The target is the ribonuclease VapC from Spirochaetota.

Target sequence: MIFLDTHVAVWLFADKRLVPQEVLALIDAEEAFISPMAALETEYLCEIGRIAVDSRTILAALGESIGLRVEERHLARALLAARDLKWTRDPFDRIIVAHAEAMSAPLVTRDSTVLQHCRLARWGPA

Starting minibinder sequence: QEFPSAKEFFPGSSEKQLARDFIAFMAAFFRLSRGRNEERARERLQDAMEDFIDFAEEELERQREEQRRSQ

The two are predicted to dock like this:
Amino acid sequence: MIFLDTHVAVWLFADKRLVPQEVLALIDAEEAFISPMAALETEYLCEIGRIAVDSRTILAALGESIGLRVEERHLARALLAARDLKWTRDPFDRIIVAHAEAMSAPLVTRDSTVLQHCRLARWGPA
Amino acid sequence: QEFPSAKEFFPGSSEKQLARDFIAFMAAFFRLSRGRNEERARERLQDAMEDFIDFAEEELERQREEQRRSQ
Repeated sequence: MIFLDTHVAVWLFADKRLVPQEVLALIDAEEAFISPMAALETEYLCEIGRIAVDSRTILAALGESIGLRVEERHLARALLAARDLKWTRDPFDRIIVAHAEAMSAPLVTRDSTVLQHCRLARWGPA
Repeated sequence: QEFPSAKEFFPGSSEKQLARDFIAFMAAFFRLSRGRNEERARERLQDAMEDFIDFAEEELERQREEQRRSQ
């Protein structure tokens, strides 16, 4: 299993050329998931005008194209673990990272702060 | 307009309901933040998220103590 952060999901939906080929290969090697918190962030980004497409459209398209699933079963575990992630103040990142860590799964992200602090974070080959 | 409180959204629900109640809380909170500065909205969401998680953890701990005493 491999987790995508919010921006990676949006880039794959909008234009997969925004995602380097080595990152696409990493995503294709495993079953792709997002946290419900990342799904909520896409809805937030749409409501504040940062993206033009709603969450349901993004998730449906990625479900069809890459088999993307929402990992709903372990969100409570991720929420309780997120209290220990003090290196970030972004509410979405904190839960998304805690979710991938709770599942011991790689997290695909371009965010340099996440890449620096999360051992499971990836932006290309390990 | 009033921002939602953790107590209203997690009134002692079980751990199984925590994820659902949290998503509903965050959704309600960010809708009330609509049209504001994005950076400030995220800071308020972060503070609200921490308050919700702290409240929920204390309530779940209280439930575990009650269960131990009843056994």

All structures here are modeled, and every effect on binding is a prediction rather than a measurement.

For the binder in complex with the target, L60I is predicted to reduce affinity. Leu60, on the binder's second helix, only grazes the target's Leu80, and the mutant cannot be placed on the target with confidence. So faint a contact does not explain the loss, though isoleucine, which branches close to the backbone, may suit the helix less well. The starting sequence remains the working design.

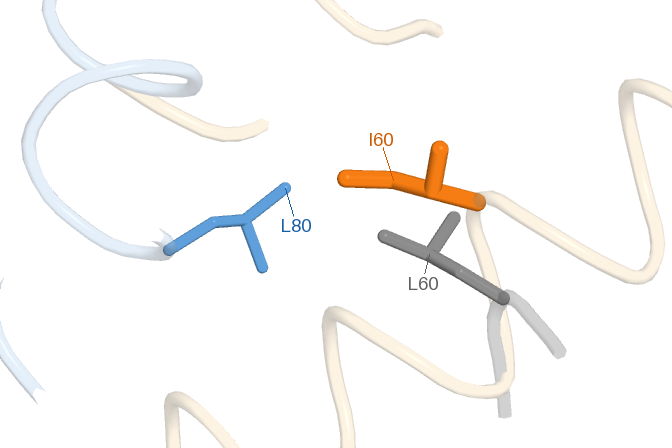
L60I beside target Leu80, with the old side chain in gray, the new one in orange and target residues in blue. Throughout, dashed lines are the polar contacts of just the one model drawn; the discussion ignores those that don't recur across predictions.

The M26D form of the binder is expected to grip the target far less tightly. Met26, on the first helix, rests against the target's Met37 and Leu40, and the mutant has no reliable bound model. Aspartate is short and charged, so it probably gives up nonpolar contact while also paying to shed its water. The edit is dropped.

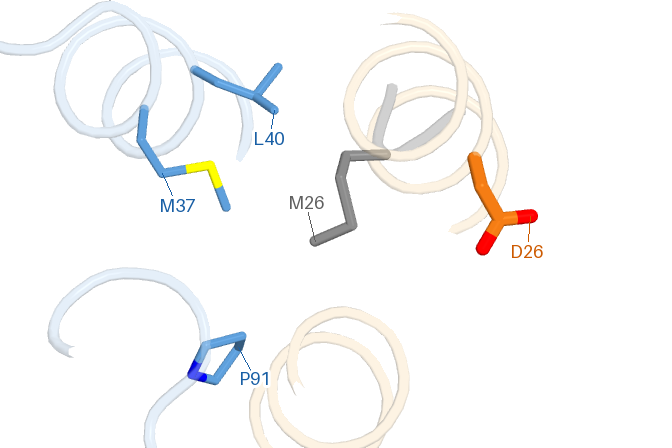
M26D, laid onto the earlier design's pose, with target Met37, Leu40 and Pro91.

R42W probably binds more loosely than the working design, according to the prediction. The binder's Arg42, on the second helix, forms salt bridges with target Glu41 and Asp90 and lies against Phe92. Tryptophan offers a broad ring but no charge for those acids, which may be why no convincing complex emerges. Arginine stays.

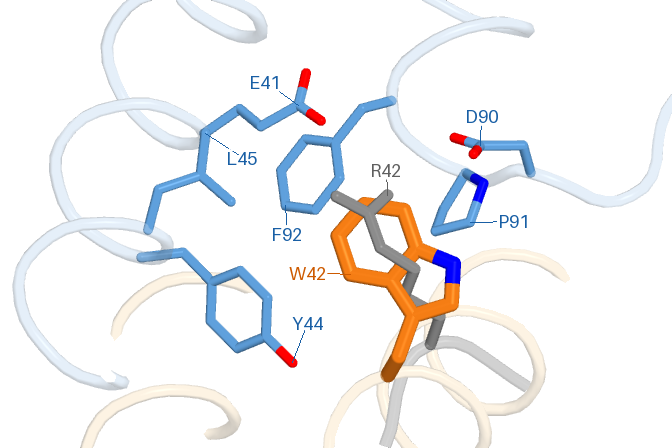
R42W among target Glu41, Asp90 and Phe92.

In the modeled complex, Q46I is an affinity-reducing edit. Gln46, one turn further along the binder's second helix, leans on target Arg89 and Pro91. The mutant's position on the target is uncertain, but a branched, nonpolar side chain plausibly fits poorly at this charged edge. It is not kept.

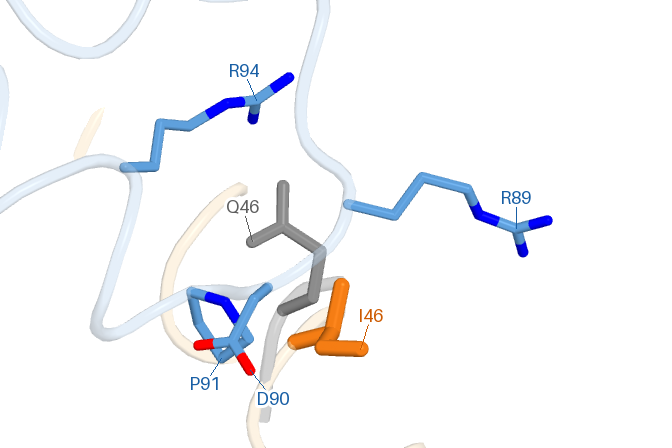
Q46I near target Arg89, Pro91 and Arg94.

The R31Y mutant is predicted to hold the target much less tightly. Arg31, on the binder's first helix, only brushes target Glu47, and the mutant yields no trustworthy pose. That light contact hardly accounts for so large an effect, although losing a positive charge near an acid may contribute. The working design is unchanged.

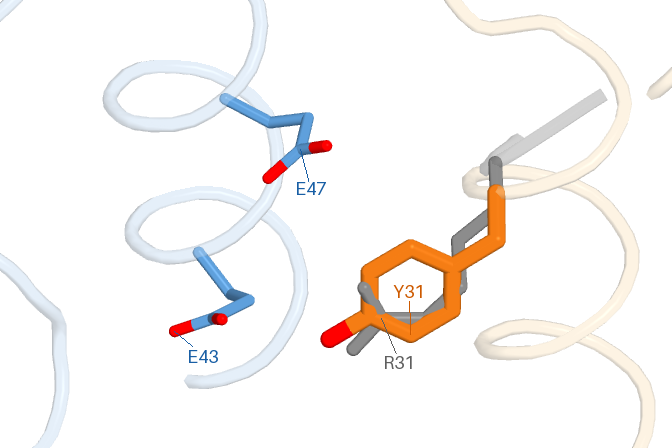
R31Y next to target Glu43 and Glu47.

R42N is likely looser than the working design in the computed comparison, and is set aside. No dependable pose is found for it. Asparagine is small and polar where tryptophan is large and aromatic, yet neither can keep the binder's salt bridges to target Glu41 and Asp90. Together they suggest that this position needs a long, positively charged side chain.

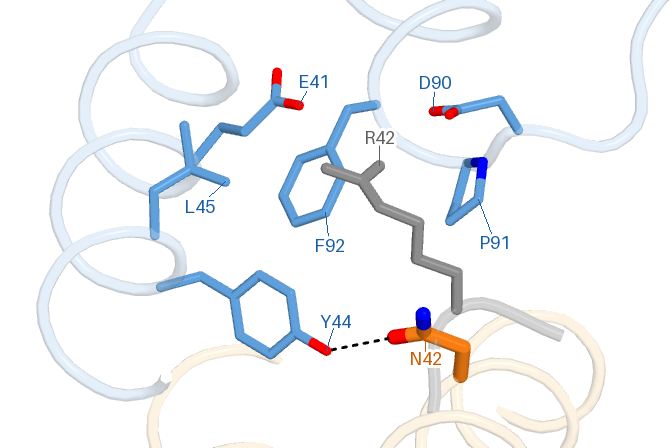
R42N with target Glu41, Asp90 and Phe92.

For the bound minibinder, I53L is predicted to enhance affinity greatly. Ile53, on the second helix, packs against target Leu79 and Arg83, and leucine touches the same residues, so the contacts alone do not explain the gain. Leucine branches one carbon further from the backbone, which may fit this surface better and generally favors a helix. This mutant becomes the working design.

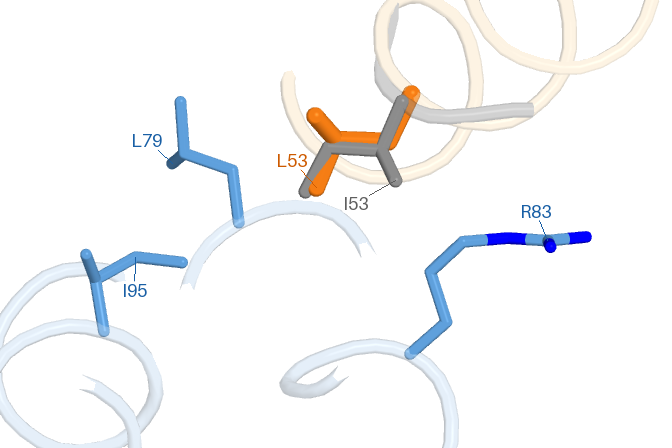
I53L with target Leu79, Arg83 and Ile95.

The E38K form is computed to grip the target far less tightly. Glu38, early in the binder's second helix, lies against target Ile48 and pairs with Arg50. Lysine keeps the Ile48 contact and hydrogen-bonds to that residue's backbone, but the salt bridge is gone. Elsewhere, binder Arg31 loses a salt bridge to target Glu43, and binder Met49 leaves target Arg94. Placing a positive charge near Arg50 probably costs more than the hydrogen bond returns, and Glu38 is retained.

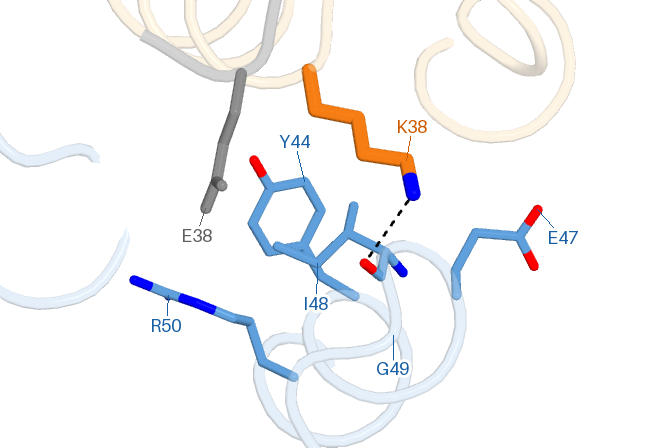
E38K beside target Ile48 and Arg50.

R31Y, now made in the Leu53 background, is predicted to be much looser than the working design. Here the binder's Arg31 forms salt bridges with target Glu43 and Glu47, while the mutant again lacks a credible pose. Neutral tyrosine cannot balance these acids, and its rejection in both backgrounds suggests that the positive charge matters.

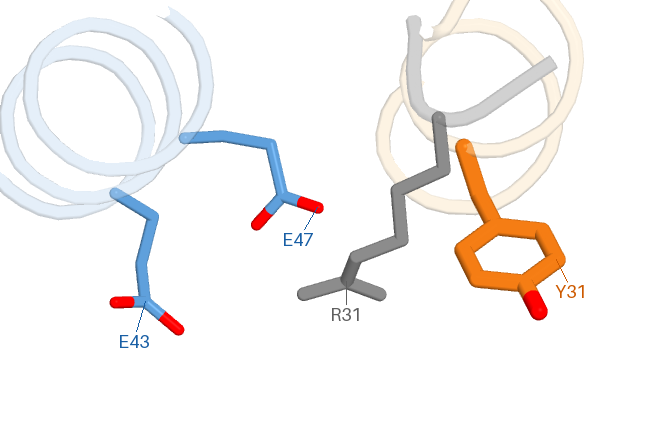
R31Y in the Leu53 background, with target Glu43 and Glu47.

In complex with the target, Q46N is modeled as an affinity-enhancing edit. The binder's Asn46 keeps glutamine's contacts with target Arg89 and Pro91 and adds a hydrogen bond to Arg94. Nearby, binder Glu50 gains a salt bridge to target Lys86 and settles against Arg94, although binder Phe30 loses touch with target Glu47. The shorter amide seems better placed for hydrogen bonding, something isoleucine's side chain cannot do at all. The working design now carries I53L+Q46N.

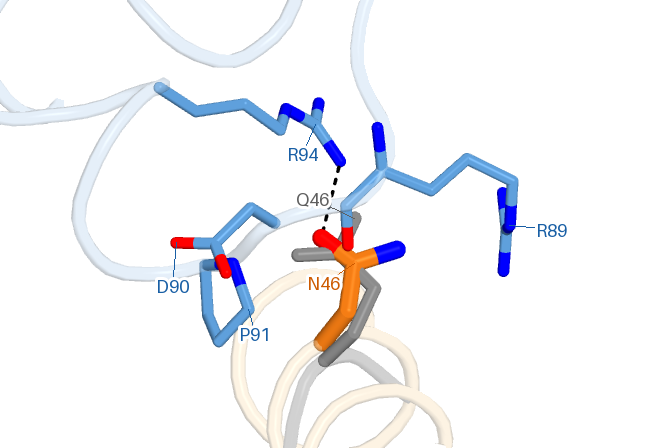
Q46N among target Arg89, Pro91 and Arg94.

The E57R mutant is expected to grip the target about as tightly as the working design. Glu57, on the binder's second helix, rests on target Arg83. Arginine preserves that contact, forms a salt bridge with Asp84 and hydrogen-bonds to the backbone of Leu80. Meanwhile binder Glu50 trades target Lys86 for Arg83. The site apparently accepts either charge, and with no clear gain, Glu57 stays.

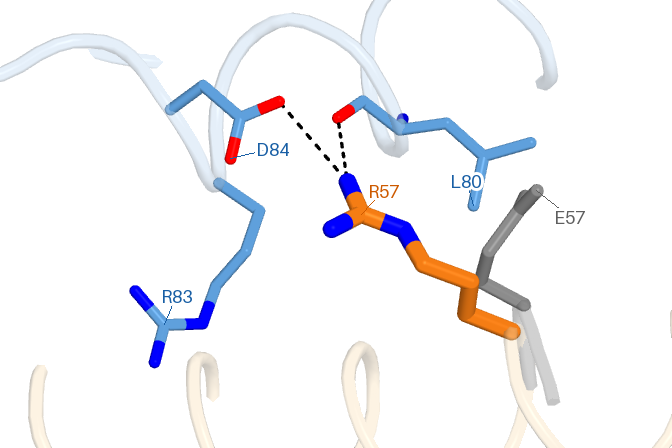
E57R with target Leu80, Arg83 and Asp84.

L53M is predicted to bind far more loosely than the working design. Methionine at this binder position keeps target Leu79 and Arg83 and also reaches Leu80. Binder Met26 gains contact with target Met37, while binder Glu57 loses target Arg83. These shifts do not readily explain so large a drop. Since isoleucine also trails leucine, the site seems to select for shape as well as nonpolar character. Leu53 is kept.

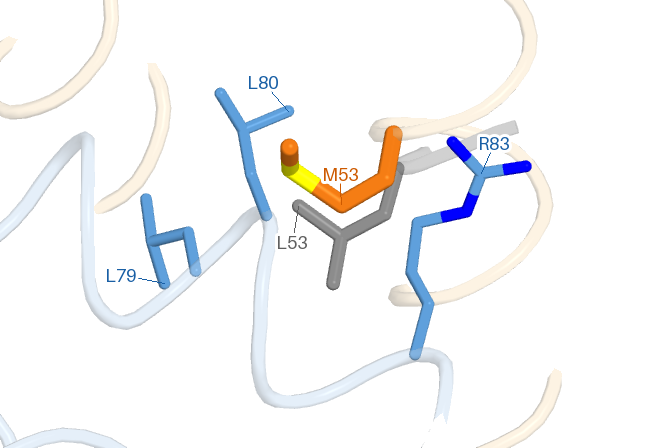
L53M against target Leu79, Leu80 and Arg83.

For the modeled complex, N46H is roughly affinity-neutral. Like asparagine, the binder's His46 touches target Arg89 and Pro91 and hydrogen-bonds to Arg94, and it adds a hydrogen bond to Arg89. Binder Ile23 also picks up target Met37, but binder Glu50 loses its bridge to Lys86 and its packing against Arg94. The gains and losses may cancel, so asparagine remains.

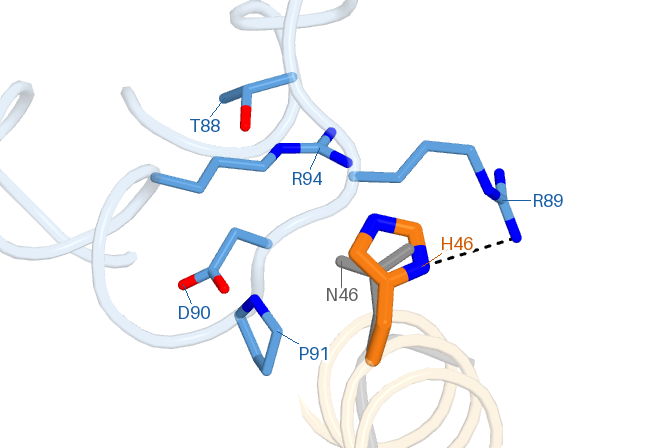
N46H near target Arg89, Pro91 and Arg94.

The L18F form of the binder is predicted to grip less tightly. Leu18, on the first helix, sits against target Ala76 and Leu80. Phenylalanine keeps both and extends to Leu79, but the binder's Leu53 loses its own contact with that residue. The larger ring may crowd a patch that both helices share, and the edit is discarded.

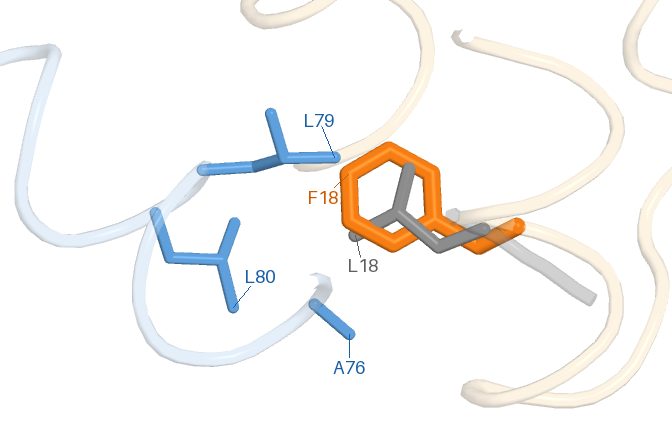
L18F with target Ala76, Leu79 and Leu80.

D47N is probably indistinguishable from the working design in predicted binding. Asp47, on the binder's second helix, forms a salt bridge with target Arg89, and asparagine replaces it with a hydrogen bond. A neutral polar partner seems sufficient here, perhaps because binder Glu50 also pairs with Arg89 in the working design. Asp47 is left in place.

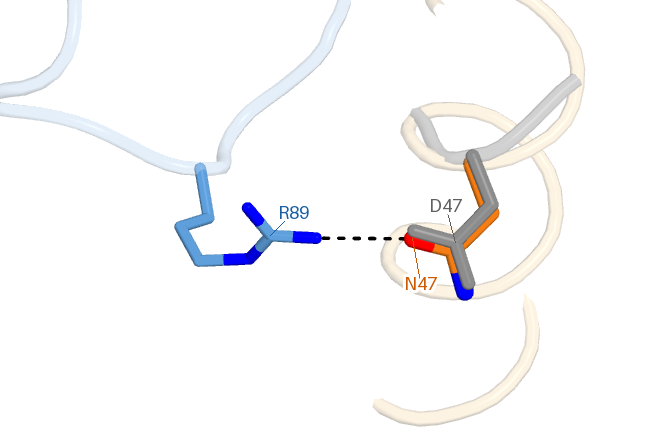
D47N beside target Arg89.

For the binder on its target, R34K is computed to be about neutral for affinity. Arg34, in the loop between the binder's helices, pairs with target Glu47 and lies against Ile48. Lysine does both, and binder Phe30 regains contact with Glu47. Either long, positive side chain appears to serve, and the edit is not carried forward.

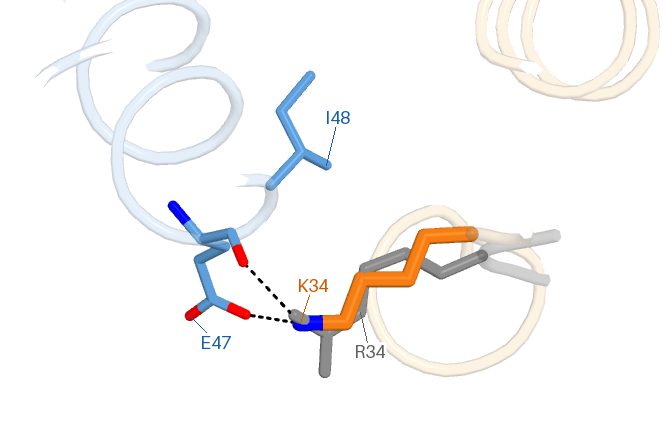
R34K with target Glu47 and Ile48.

The A27M mutant is expected to hold the target less tightly. Ala27, on the binder's first helix, scarcely reaches target Leu40, whereas methionine packs against it. The added contact does not explain the loss, though a long, flexible side chain may be costly to accommodate here. Alanine stays.

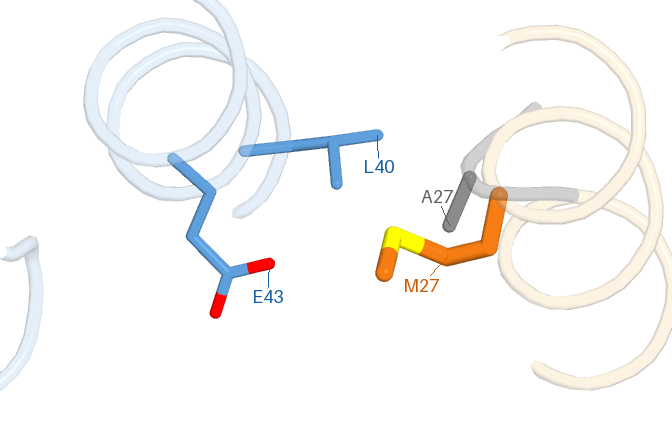
A27M near target Leu40 and Glu43.

The best design overall is I53L+Q46N, which has a confidently modeled interface and is predicted to bind far better than the starting minibinder.

Final sequence: QEFPSAKEFFPGSSEKQLARDFIAFMAAFFRLSRGRNEERARERLNDAMEDFLDFAEEELERQREEQRRSQ

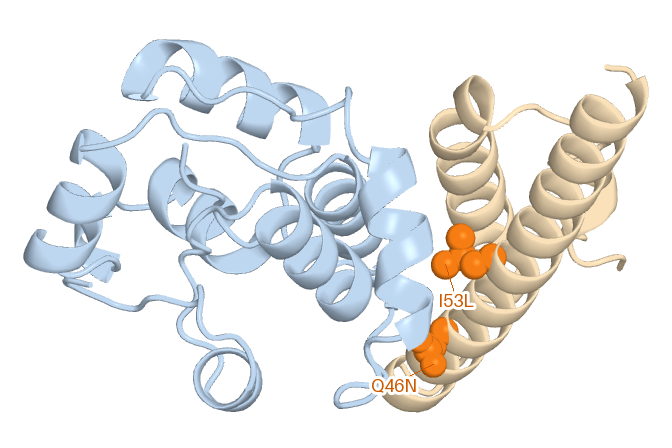
The final complex, with the target in pale blue, the binder in pale orange and the side chains that differ from the start as orange spheres.

For this target, the predictions favor a well-fitted nonpolar core bordered by complementary charges. Binder Leu53 suits target Leu79 and Arg83 much better than isoleucine or methionine, and Leu18 suits the neighboring patch better than phenylalanine. Binder Ala19, Phe22, Ile23, Phe30, Leu45 and Met49 supply further packing, though they are not varied here. Position 26 favors methionine over aspartate, even though it makes no clear contact in the final model.

Around that core, the predictions favor binder Arg42 for target Glu41 and Asp90, Arg31 for Glu43 and Glu47, and Glu38 for Arg50. Binder position 46 does best with a compact hydrogen-bonding side chain, asparagine or histidine, directed toward target Arg94. The binder's Glu50 and Asp54 meet further basic residues, while positions 34, 47 and 57 tolerate the polar replacements tried. The edits to avoid are those that remove the positive charge at 31 or 42, reverse the charge at 38, put isoleucine at 46 or 60, or add bulk at 18 or 27 merely to touch more of the target.